Student: How does a binder cover an exposed, greasy helical surface while accommodating the charges of both signs around it? That is the problem posed by this site on a plasmid-related protein from Gammaproteobacteria.

The target sequence is: MVPAGRVIVAADPTMSEWFESRAWIWLHYAVVKLGRGELFEAIGMLSFFREQVLGPMLYRRANLPQRGVRRIELHGIDPDGLLASTLATHDRDSVSMAIRMAVDAYIDLRADALPENIADDVALRAVLAMLKEYSERG

The starting design, a helical minibinder of 88 residues, is: SEEELLEELIELVKEDPSYAKEVLKIIVKLVQKHRDDDDIVIRILEAAGGIFRIVSNDSEAMKVFFKELSKIIDELDDEQEKLYKKVI

Predicted complex (target, then binder):
């Protein structure tokens, strides 16, 4: 975990690898919970993902000390509304869309400093395939 | 010991990622066998995280990885699910 108030240097490959090695596993957890109809658990994982991944990446983009999601609105560092797009209501279709928006937000933010081992986005494709499958079971 | 087995399984996948499917099936069975032992489950979750990094560039192995990881999540009790977020 990255300590609150630590500056994440925009070109720090260590942090890019930290995000890449965890993001897909955490997003997969949300997809599993969606597939089981455990919508509260999926929503909870989306909140965790915003706090541990997306928020810190927004702070990195802004060159500000990371604070999870704290004060994102006050600093104006999410002008495109990437975090808000990942919010879900207690509804299967809403949770499914929110997970997809979290994937898209991560890819957008990741472009600022790509990790070395993207490997044709193998993990991305695998998670999206599962998301599609579990959304159709619904 | 189960820890020695986990180390051997990880080394097998490092040497040849095509073993990932069989290794991950064994790991699921180990979670089922040891569900009452949080220390062993933590070691199994750490091994799964290690396998993710090893197979990150293999499309078929990655699909198998997430399919088997889904089964591991299904076996975890409430406290073990909390540990999942920290261990991975």
């Amino acid at each position: 975990m990255v300590p609150a108030g630590r500056v994440i240097v925009a070109a720090d490959p260590t942090m890019s690898e930290w995000f890449e090695s965890r993001a897909w596993i955490w997003l997969h957890y949300a997809v599993v919970k969606l597939g089981r109809g455990e919508l509260f658990e999926a929503i909870g994982m989306l909140s965790f993902f915003r706090e541990q991944v997306l928020g810190p990446m927004l702070y990195r983009r802004a060159n500000l000390p990371q604070r999870g999601v704290r004060r994102i609105e006050l600093h104006g560092i999410d002008p495109d509304g990437l975090l808000a797009s990942t919010l879900a209501t207690h509804d299967r279709d809403s949770v499914s869309m929110a997970i997809r928006m979290a994937v898209d937000a991560y890819i957008d933010l990741r472009a600022d400093a790509l990790p070395e081992n993207i490997a044709d986005d193998v993990a991305l494709r695998a998670v999206l395939a599962m998301l599609k499958e579990y959304s159709e079971r619904g | 010991s189960e820890e020695e087995l986990l180390e051997e399984l990880i080394e097998l996948v490092k040497e040849d990622p095509s073993y990932a499917k069989e290794v991950l099936k064994i790991i699921v069975k180990l979670v089922q066998k040891h569900r009452d032992d949080d220390d062993i489950v933590i070691r199994i979750l750490e091994a799964a995280g290690g396998i993710f990094r090893i197979v990150s560039n293999d499309s078929e192995a990655m699909k198998v990885f997430f399919k088997e990881l889904s089964k591991i999540i299904d076996e975890l009790d409430d406290e073990q699910e909390k540990l999942y977020k920290k261990v991975i």

Tutor: Every structure and outcome here is computed, and none is confirmed by experiment. Each trial mutates the template, meaning the best binder so far, and is judged against it.

Student: What happens with D74E, in the binder's fourth helix?

Tutor: Asp74 forms a salt bridge with the target's Arg36. The mutation is predicted to be neutral, so the template stays. Glu74 makes the same bridge, suggesting that either length of acidic side chain will serve.

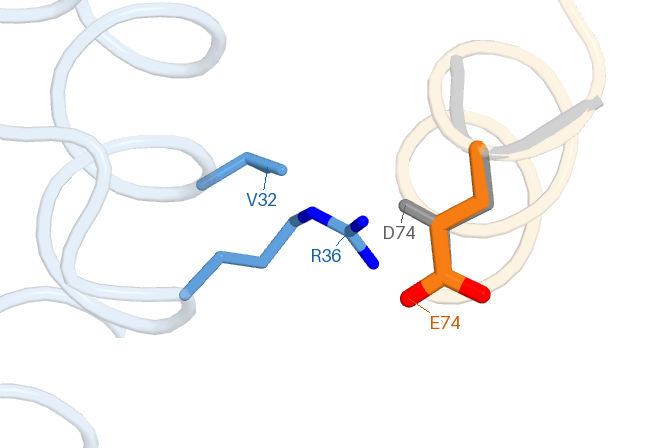
D74E beside target Val32 and Arg36, with the old side chain gray, the new one orange and target residues blue. Only one of the repeated predictions is pictured each time, with dashes for its possible hydrogen bonds; the text goes by what most predictions agree on, which may be fewer bonds.

Student: And F52V together with E81K?

Tutor: Phe52, in helix 3, rests against target Ser21, Trp24, Ile25 and Ala123. Glu81, in helix 5, hydrogen-bonds to the target's Tyr29 and pairs with its Lys33, but lies near its Glu41. The pair scores far below the template. Val52 keeps only Ile25, while Lys81 bridges to target Glu38 and Glu41 and approaches the like-charged Lys33. Lost aromatic packing may be the cost, though this trial alone cannot separate the mutations.

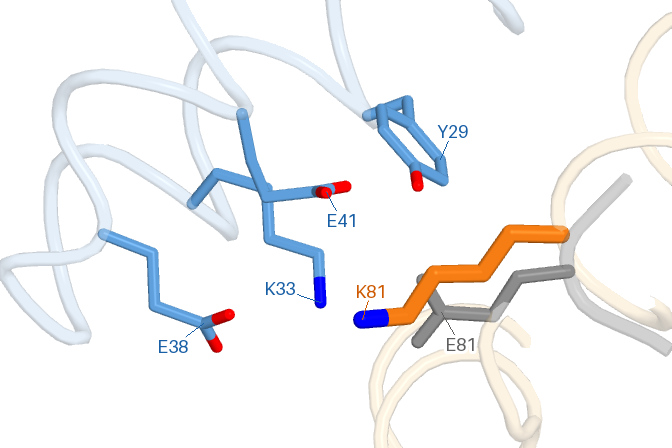
E81K with target Tyr29, Lys33, Glu38 and Glu41.

Student: What about M62L?

Tutor: Met62, in helix 4, lies against target Val122 and Ala123. Leucine ranks worse. It touches the same residues, so the contacts offer no clear explanation; perhaps flexible methionine fits there better than a branched chain.

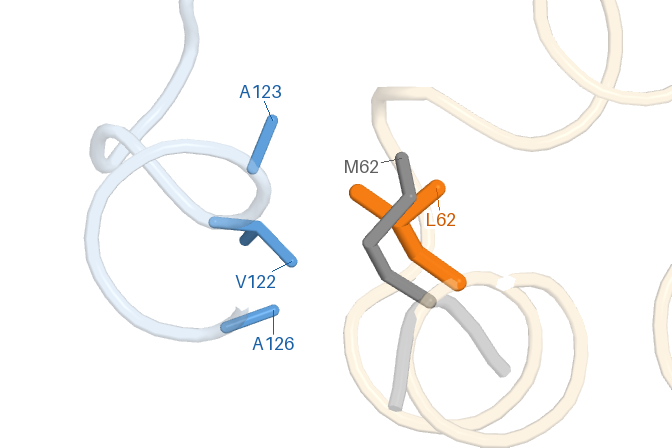
M62L near target Val122, Ala123 and Ala126.

Student: How does F66I fare?

Tutor: Phe66, one turn along, nestles among target Trp24, Ile25, His28, Ala123, Ala126 and Val127, with a backbone hydrogen bond to His28. The mutation is predicted to be strongly deleterious. Isoleucine reaches only His28 and Ala126 and loses the hydrogen bond. It is probably too short to fill the space between these target helices.

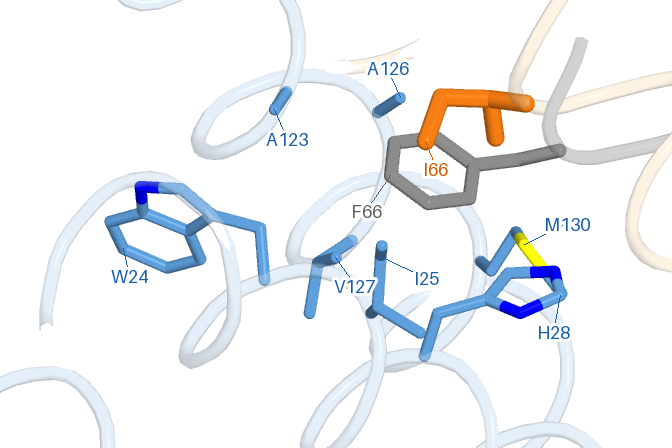
F66I among target Trp24, Ile25, His28, Ala123, Ala126 and Val127.

Student: What does R53W do?

Tutor: Arg53, in helix 3, touches the target's Ser21. Tryptophan ranks about level with the template and is not kept. It adds contact with target Glu17 and Glu20, but laying a ring against these polar residues apparently gains little.

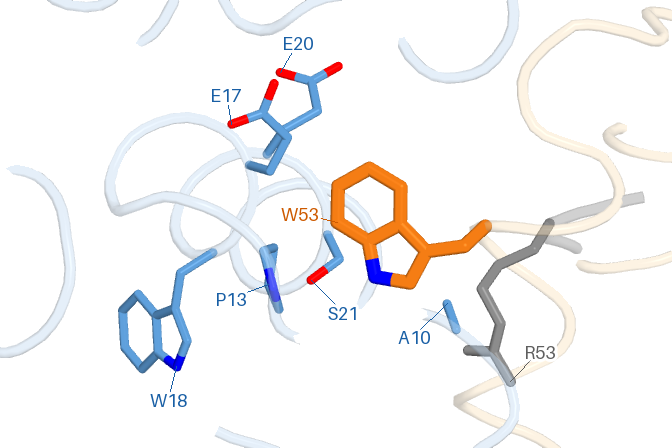
R53W beside target Glu17, Glu20 and Ser21.

Student: Back at position 66, what about F66Y?

Tutor: The phenylalanine spans from the target's Trp24 and His28 across to its Ala123 and Val127. Tyrosine scores far below it. The new ring keeps Trp24, His28 and Ala126 but loses Ile25, Ala123 and Val127, and the binder's Phe52 parts from Trp24 and Ala123. The hydroxyl likely fits poorly in this snug, nonpolar space and unsettles the neighboring ring.

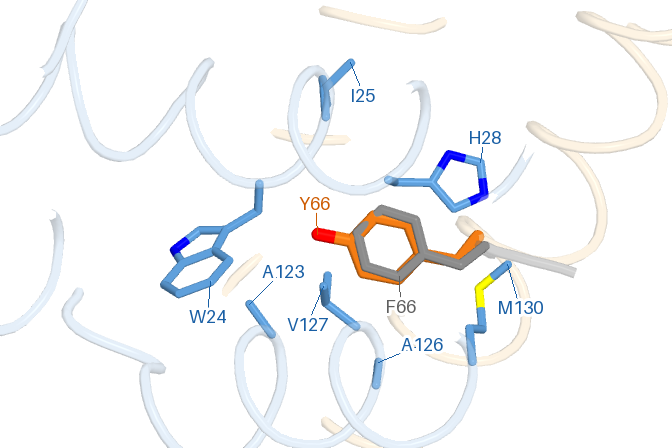
F66Y among target Trp24, His28, Ala123, Ala126 and Val127.

Student: And F52E with L69F?

Tutor: Phe52 covers the patch around target Trp24, and Leu69, in helix 4, meets target Ile25 and His28. This variant ranks far worse. It has no reliably predicted placement, so its contacts are unknown. Burying a charge at 52 or crowding position 69 could each be responsible.

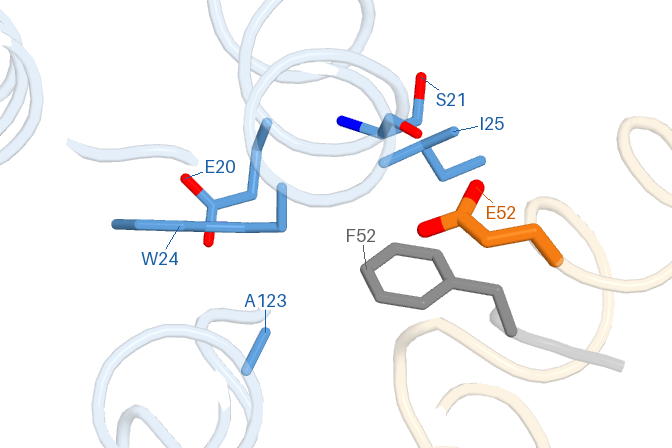
F52E with target Ser21, Trp24, Ile25 and Ala123.

Student: What comes of S70M plus E81Y?

Tutor: Ser70 hydrogen-bonds to target His28, while Glu81 has its polar links to target Tyr29 and Lys33. Together the mutations are predicted to be highly deleterious, and the binder's position becomes uncertain. Both put bulkier groups in place of hydrogen-bonding partners, so either might disrupt the fit.

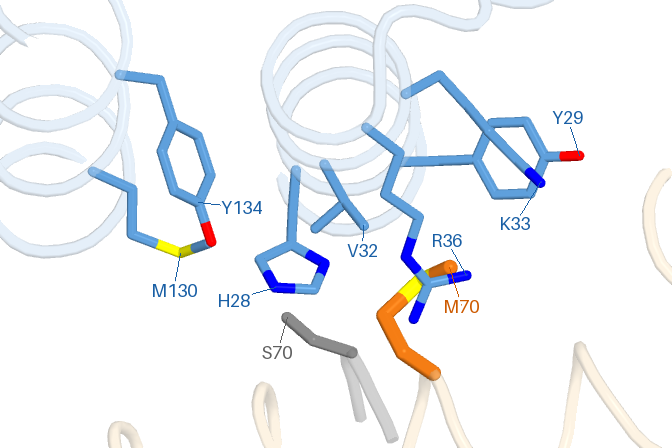
S70M near target His28, Val32, Arg36 and Met130.

Student: How about E81A with Y84L?

Tutor: Glu81 and Tyr84, both in helix 5, meet the target's Tyr29, and Tyr84 also reaches its Ile25. The variant scores below the template. Ala81 only grazes Tyr29, and Leu84 keeps Tyr29 but loses Ile25. The smaller side chains probably cover this helix less well, though their shares of the loss are unclear.

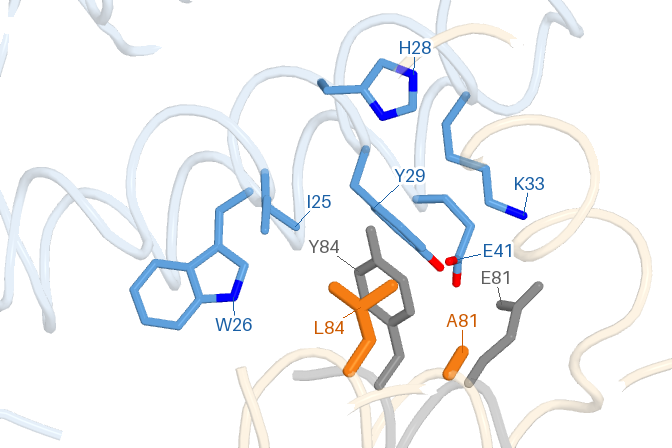
E81A and Y84L with target Ile25, Tyr29, Lys33 and Glu41.

Student: What is the effect of K85S?

Tutor: Lys85, also in helix 5, lies along target Met45 and Phe48. Serine ranks much worse. It retains Phe48 but not Met45, which suggests that lysine's long hydrocarbon stem is serving as a packing surface.

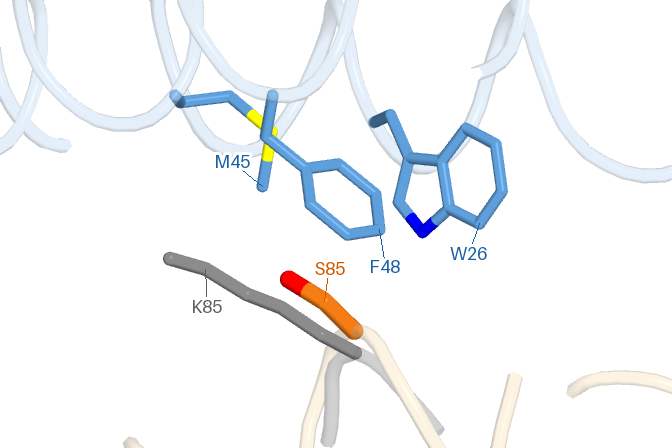
K85S beside target Trp26, Met45 and Phe48.

Student: And E81K by itself?

Tutor: Glu81 engages target Tyr29 and Lys33 while sitting close to the negative Glu41. The mutation is predicted to be beneficial, and this design becomes the template. Lys81 gives up the old polar links for a salt bridge to Glu41, and the binder's Tyr84 gains contact with target Trp26. Turning repulsion into attraction plausibly outweighs what is lost. This also points to F52V as the harmful half of the earlier pair.

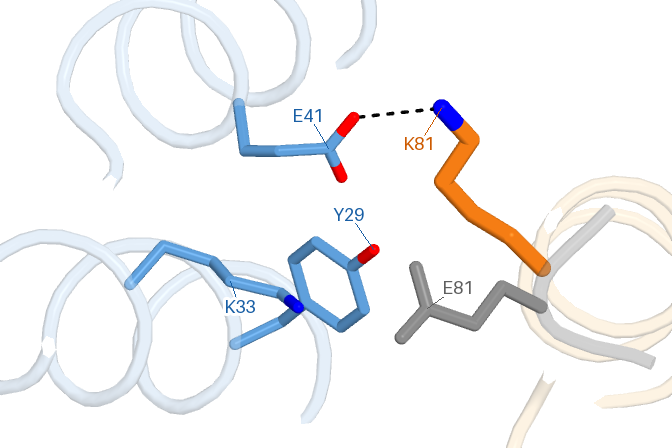
E81K with target Tyr29, Lys33 and Glu41.

Student: From there, what does K81W do?

Tutor: Lys81 pairs with the target's Glu41. Tryptophan scores far below the new template. It leans on target Tyr29 and Met45, but the salt bridge goes, as does the contact between binder Tyr84 and target Trp26. Complementary charge seems more useful here than bulk.

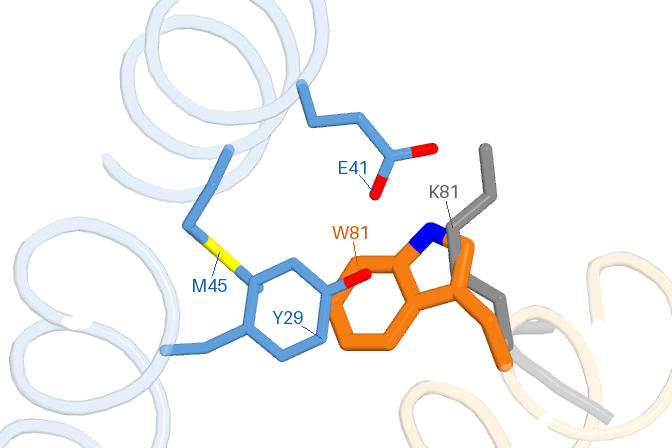
K81W near target Tyr29, Glu41 and Met45.

Student: What about Y84E?

Tutor: In this template Tyr84 sits against target Ile25, Trp26 and Tyr29. Glutamate is predicted to be severely deleterious, with no dependable arrangement of the complex. A carboxylate is presumably costly to pull out of water onto such a hydrophobic patch.

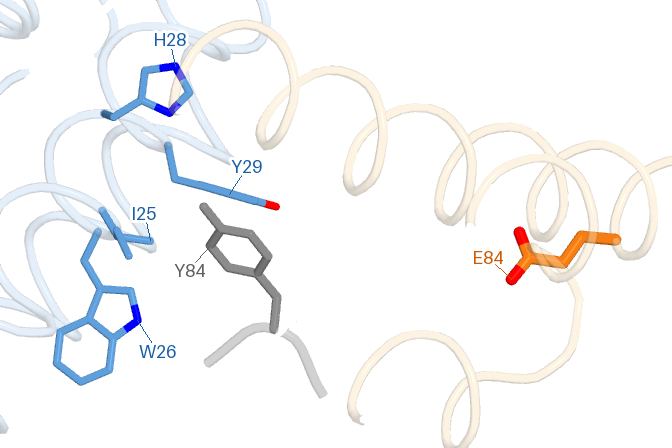
Y84E laid onto the earlier design's pose, with target Ile25, Trp26 and Tyr29.

Student: How do R53M and S70N do together?

Tutor: Arg53 contacts target Ser21, and Ser70 makes its hydrogen bond to target His28. The combination ranks far worse and cannot be placed with confidence. Since position 53 tolerates tryptophan, suspicion falls on losing the small serine, but neither mutation is tested alone.

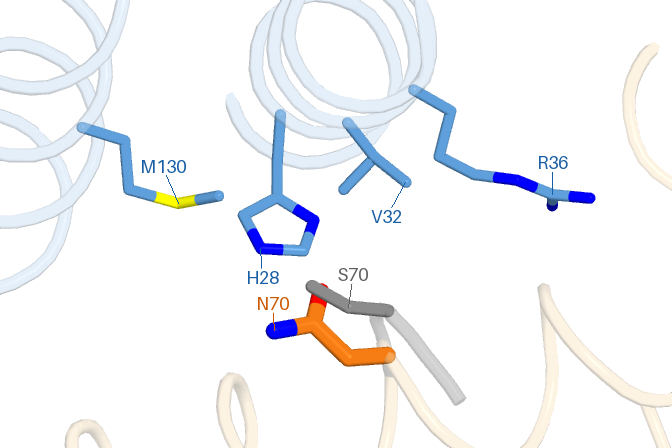
S70N beside target His28, Val32, Arg36 and Met130.

Student: And F65W?

Tutor: Phe65, in helix 4, touches the target's Ile25. With tryptophan, the design scores far below the template, and no trustworthy pose emerges. That modest contact hardly explains so large a drop; the bigger ring may disturb the packing of the binder's own helices.

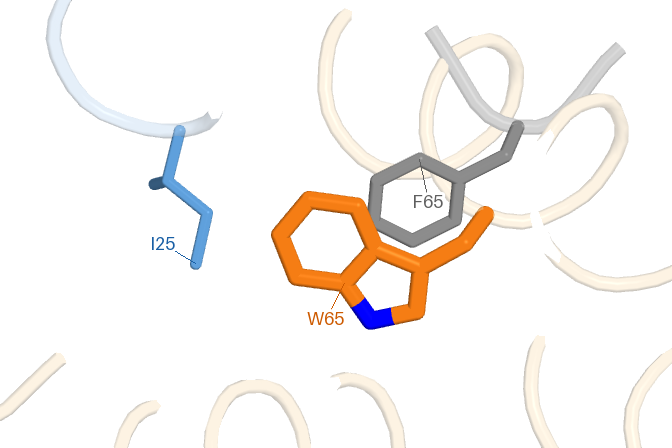
F65W next to target Ile25.

Student: What happens with Y84R?

Tutor: The tyrosine ring covers target Ile25, Trp26 and Tyr29. Arginine ranks far worse, leaving the binding geometry unresolved. As both charges fare badly here, the patch probably prefers an uncharged ring.

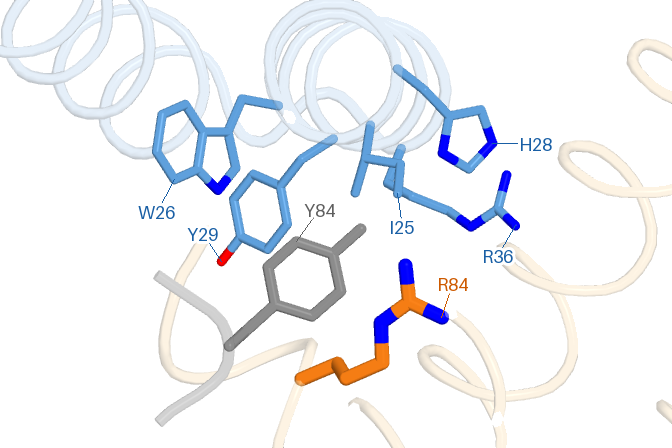
Y84R laid onto the earlier design's pose, with target Ile25, Trp26, Tyr29 and Arg36.

Student: What about L69K with I73V?

Tutor: Leu69 meets target Ile25 and His28, and Ile73, a turn further along helix 4, meets target Tyr29 and Val32. The pair is predicted to be strongly deleterious, and its contacts cannot be read reliably. Adding a charge to this nonpolar strip could hurt, as could shortening the isoleucine.

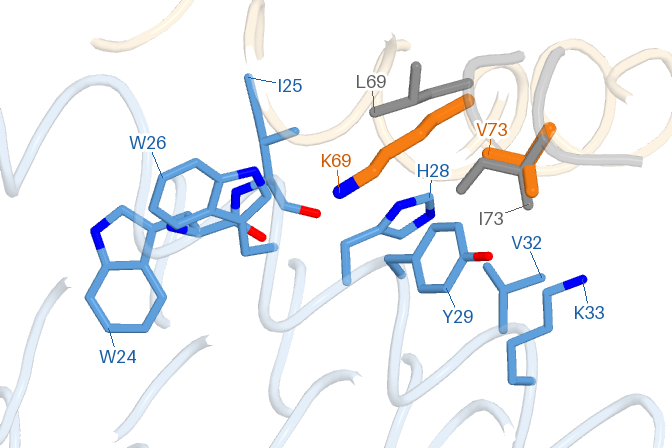
L69K and I73V laid onto the earlier design's pose, with target Ile25, His28, Tyr29 and Val32.

Student: And D38N with I88M?

Tutor: The binder's Asp38, in helix 3, has no consistent contact with the target. Ile88, at the binder's tail, touches target Ile25 and has a backbone hydrogen bond to target Arg22. This variant scores above the template, and both mutations are carried forward. Asn38 likewise finds no steady partner, and Met88 keeps Ile25 without the hydrogen bond. Binder Phe65 and Tyr84 lose touch with target Ile25 and Trp26, respectively. These contacts do not explain the gain, and neither mutation can take sole credit.

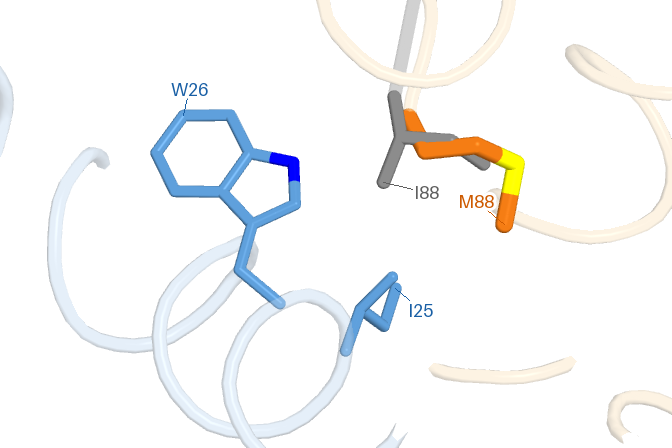
I88M beside target Ile25 and Trp26.

Student: How does Y84I fare on that template?

Tutor: Tyr84 now rests on target Ile25 and Tyr29. Isoleucine ranks far worse, with no convincing placement on the target. Hydrophobicity alone thus seems insufficient, and the reach and flat face of the ring probably matter.

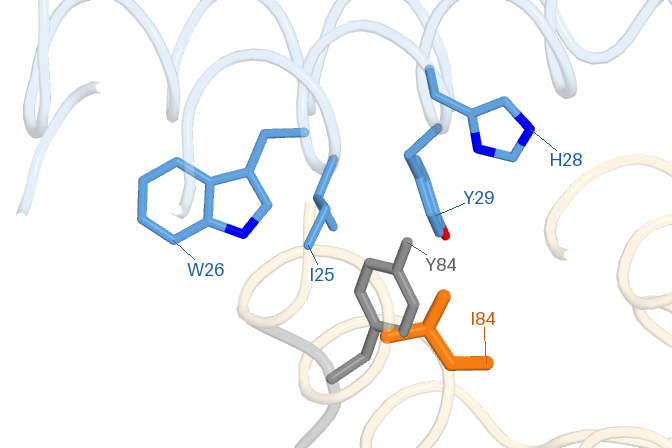
Y84I laid onto the earlier design's pose, with target Ile25, Trp26 and Tyr29.

Student: Which design ranks best overall?

Tutor: The one carrying D38N, E81K and I88M. It ranks far better than the starting design, and its interface is predicted with confidence.

Its sequence is: SEEELLEELIELVKEDPSYAKEVLKIIVKLVQKHRDDNDIVIRILEAAGGIFRIVSNDSEAMKVFFKELSKIIDELDDEQKKLYKKVM

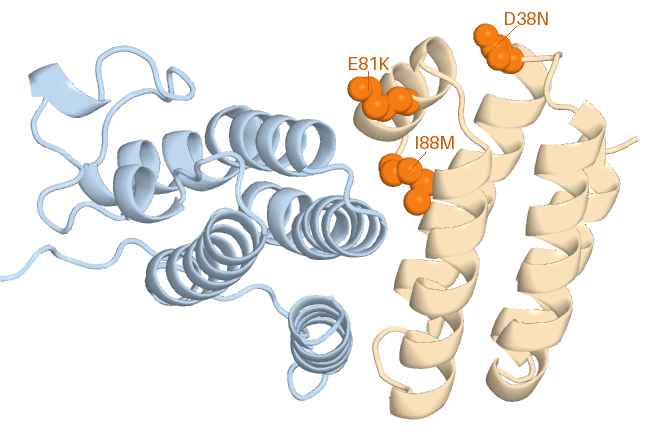
The final complex, with the target pale blue, the binder pale orange and the side chains changed by D38N, E81K and I88M as orange spheres.

Student: So what does this target want from a binder?

Tutor: The predictions favor a closely fitted aromatic core. Binder Phe52 and Phe66 cover the surface around target Trp24 and Ala123, while binder Tyr84 lies on target Ile25 and Tyr29. Around these, they favor methionine at 62, phenylalanine at 65 and a long side chain at 85 to reach target Met45 and Phe48. The binder's nonpolar Leu69 and Ile73 and its small, hydrogen-bonding Ser70 look worth keeping, though that evidence comes from paired mutations, as does the support for Asn38 and Met88.

At the charged rim, the predictions favor lysine at 81 facing target Glu41, and accept either acid at 74 facing target Arg36. Position 53 has some latitude. They disfavor shrinking the core rings, putting charges in their place, adding a hydroxyl at 66, or introducing tryptophan at 65 or 81. Matching the local shape and charge appears to do more for predicted binding than simply touching more of the target.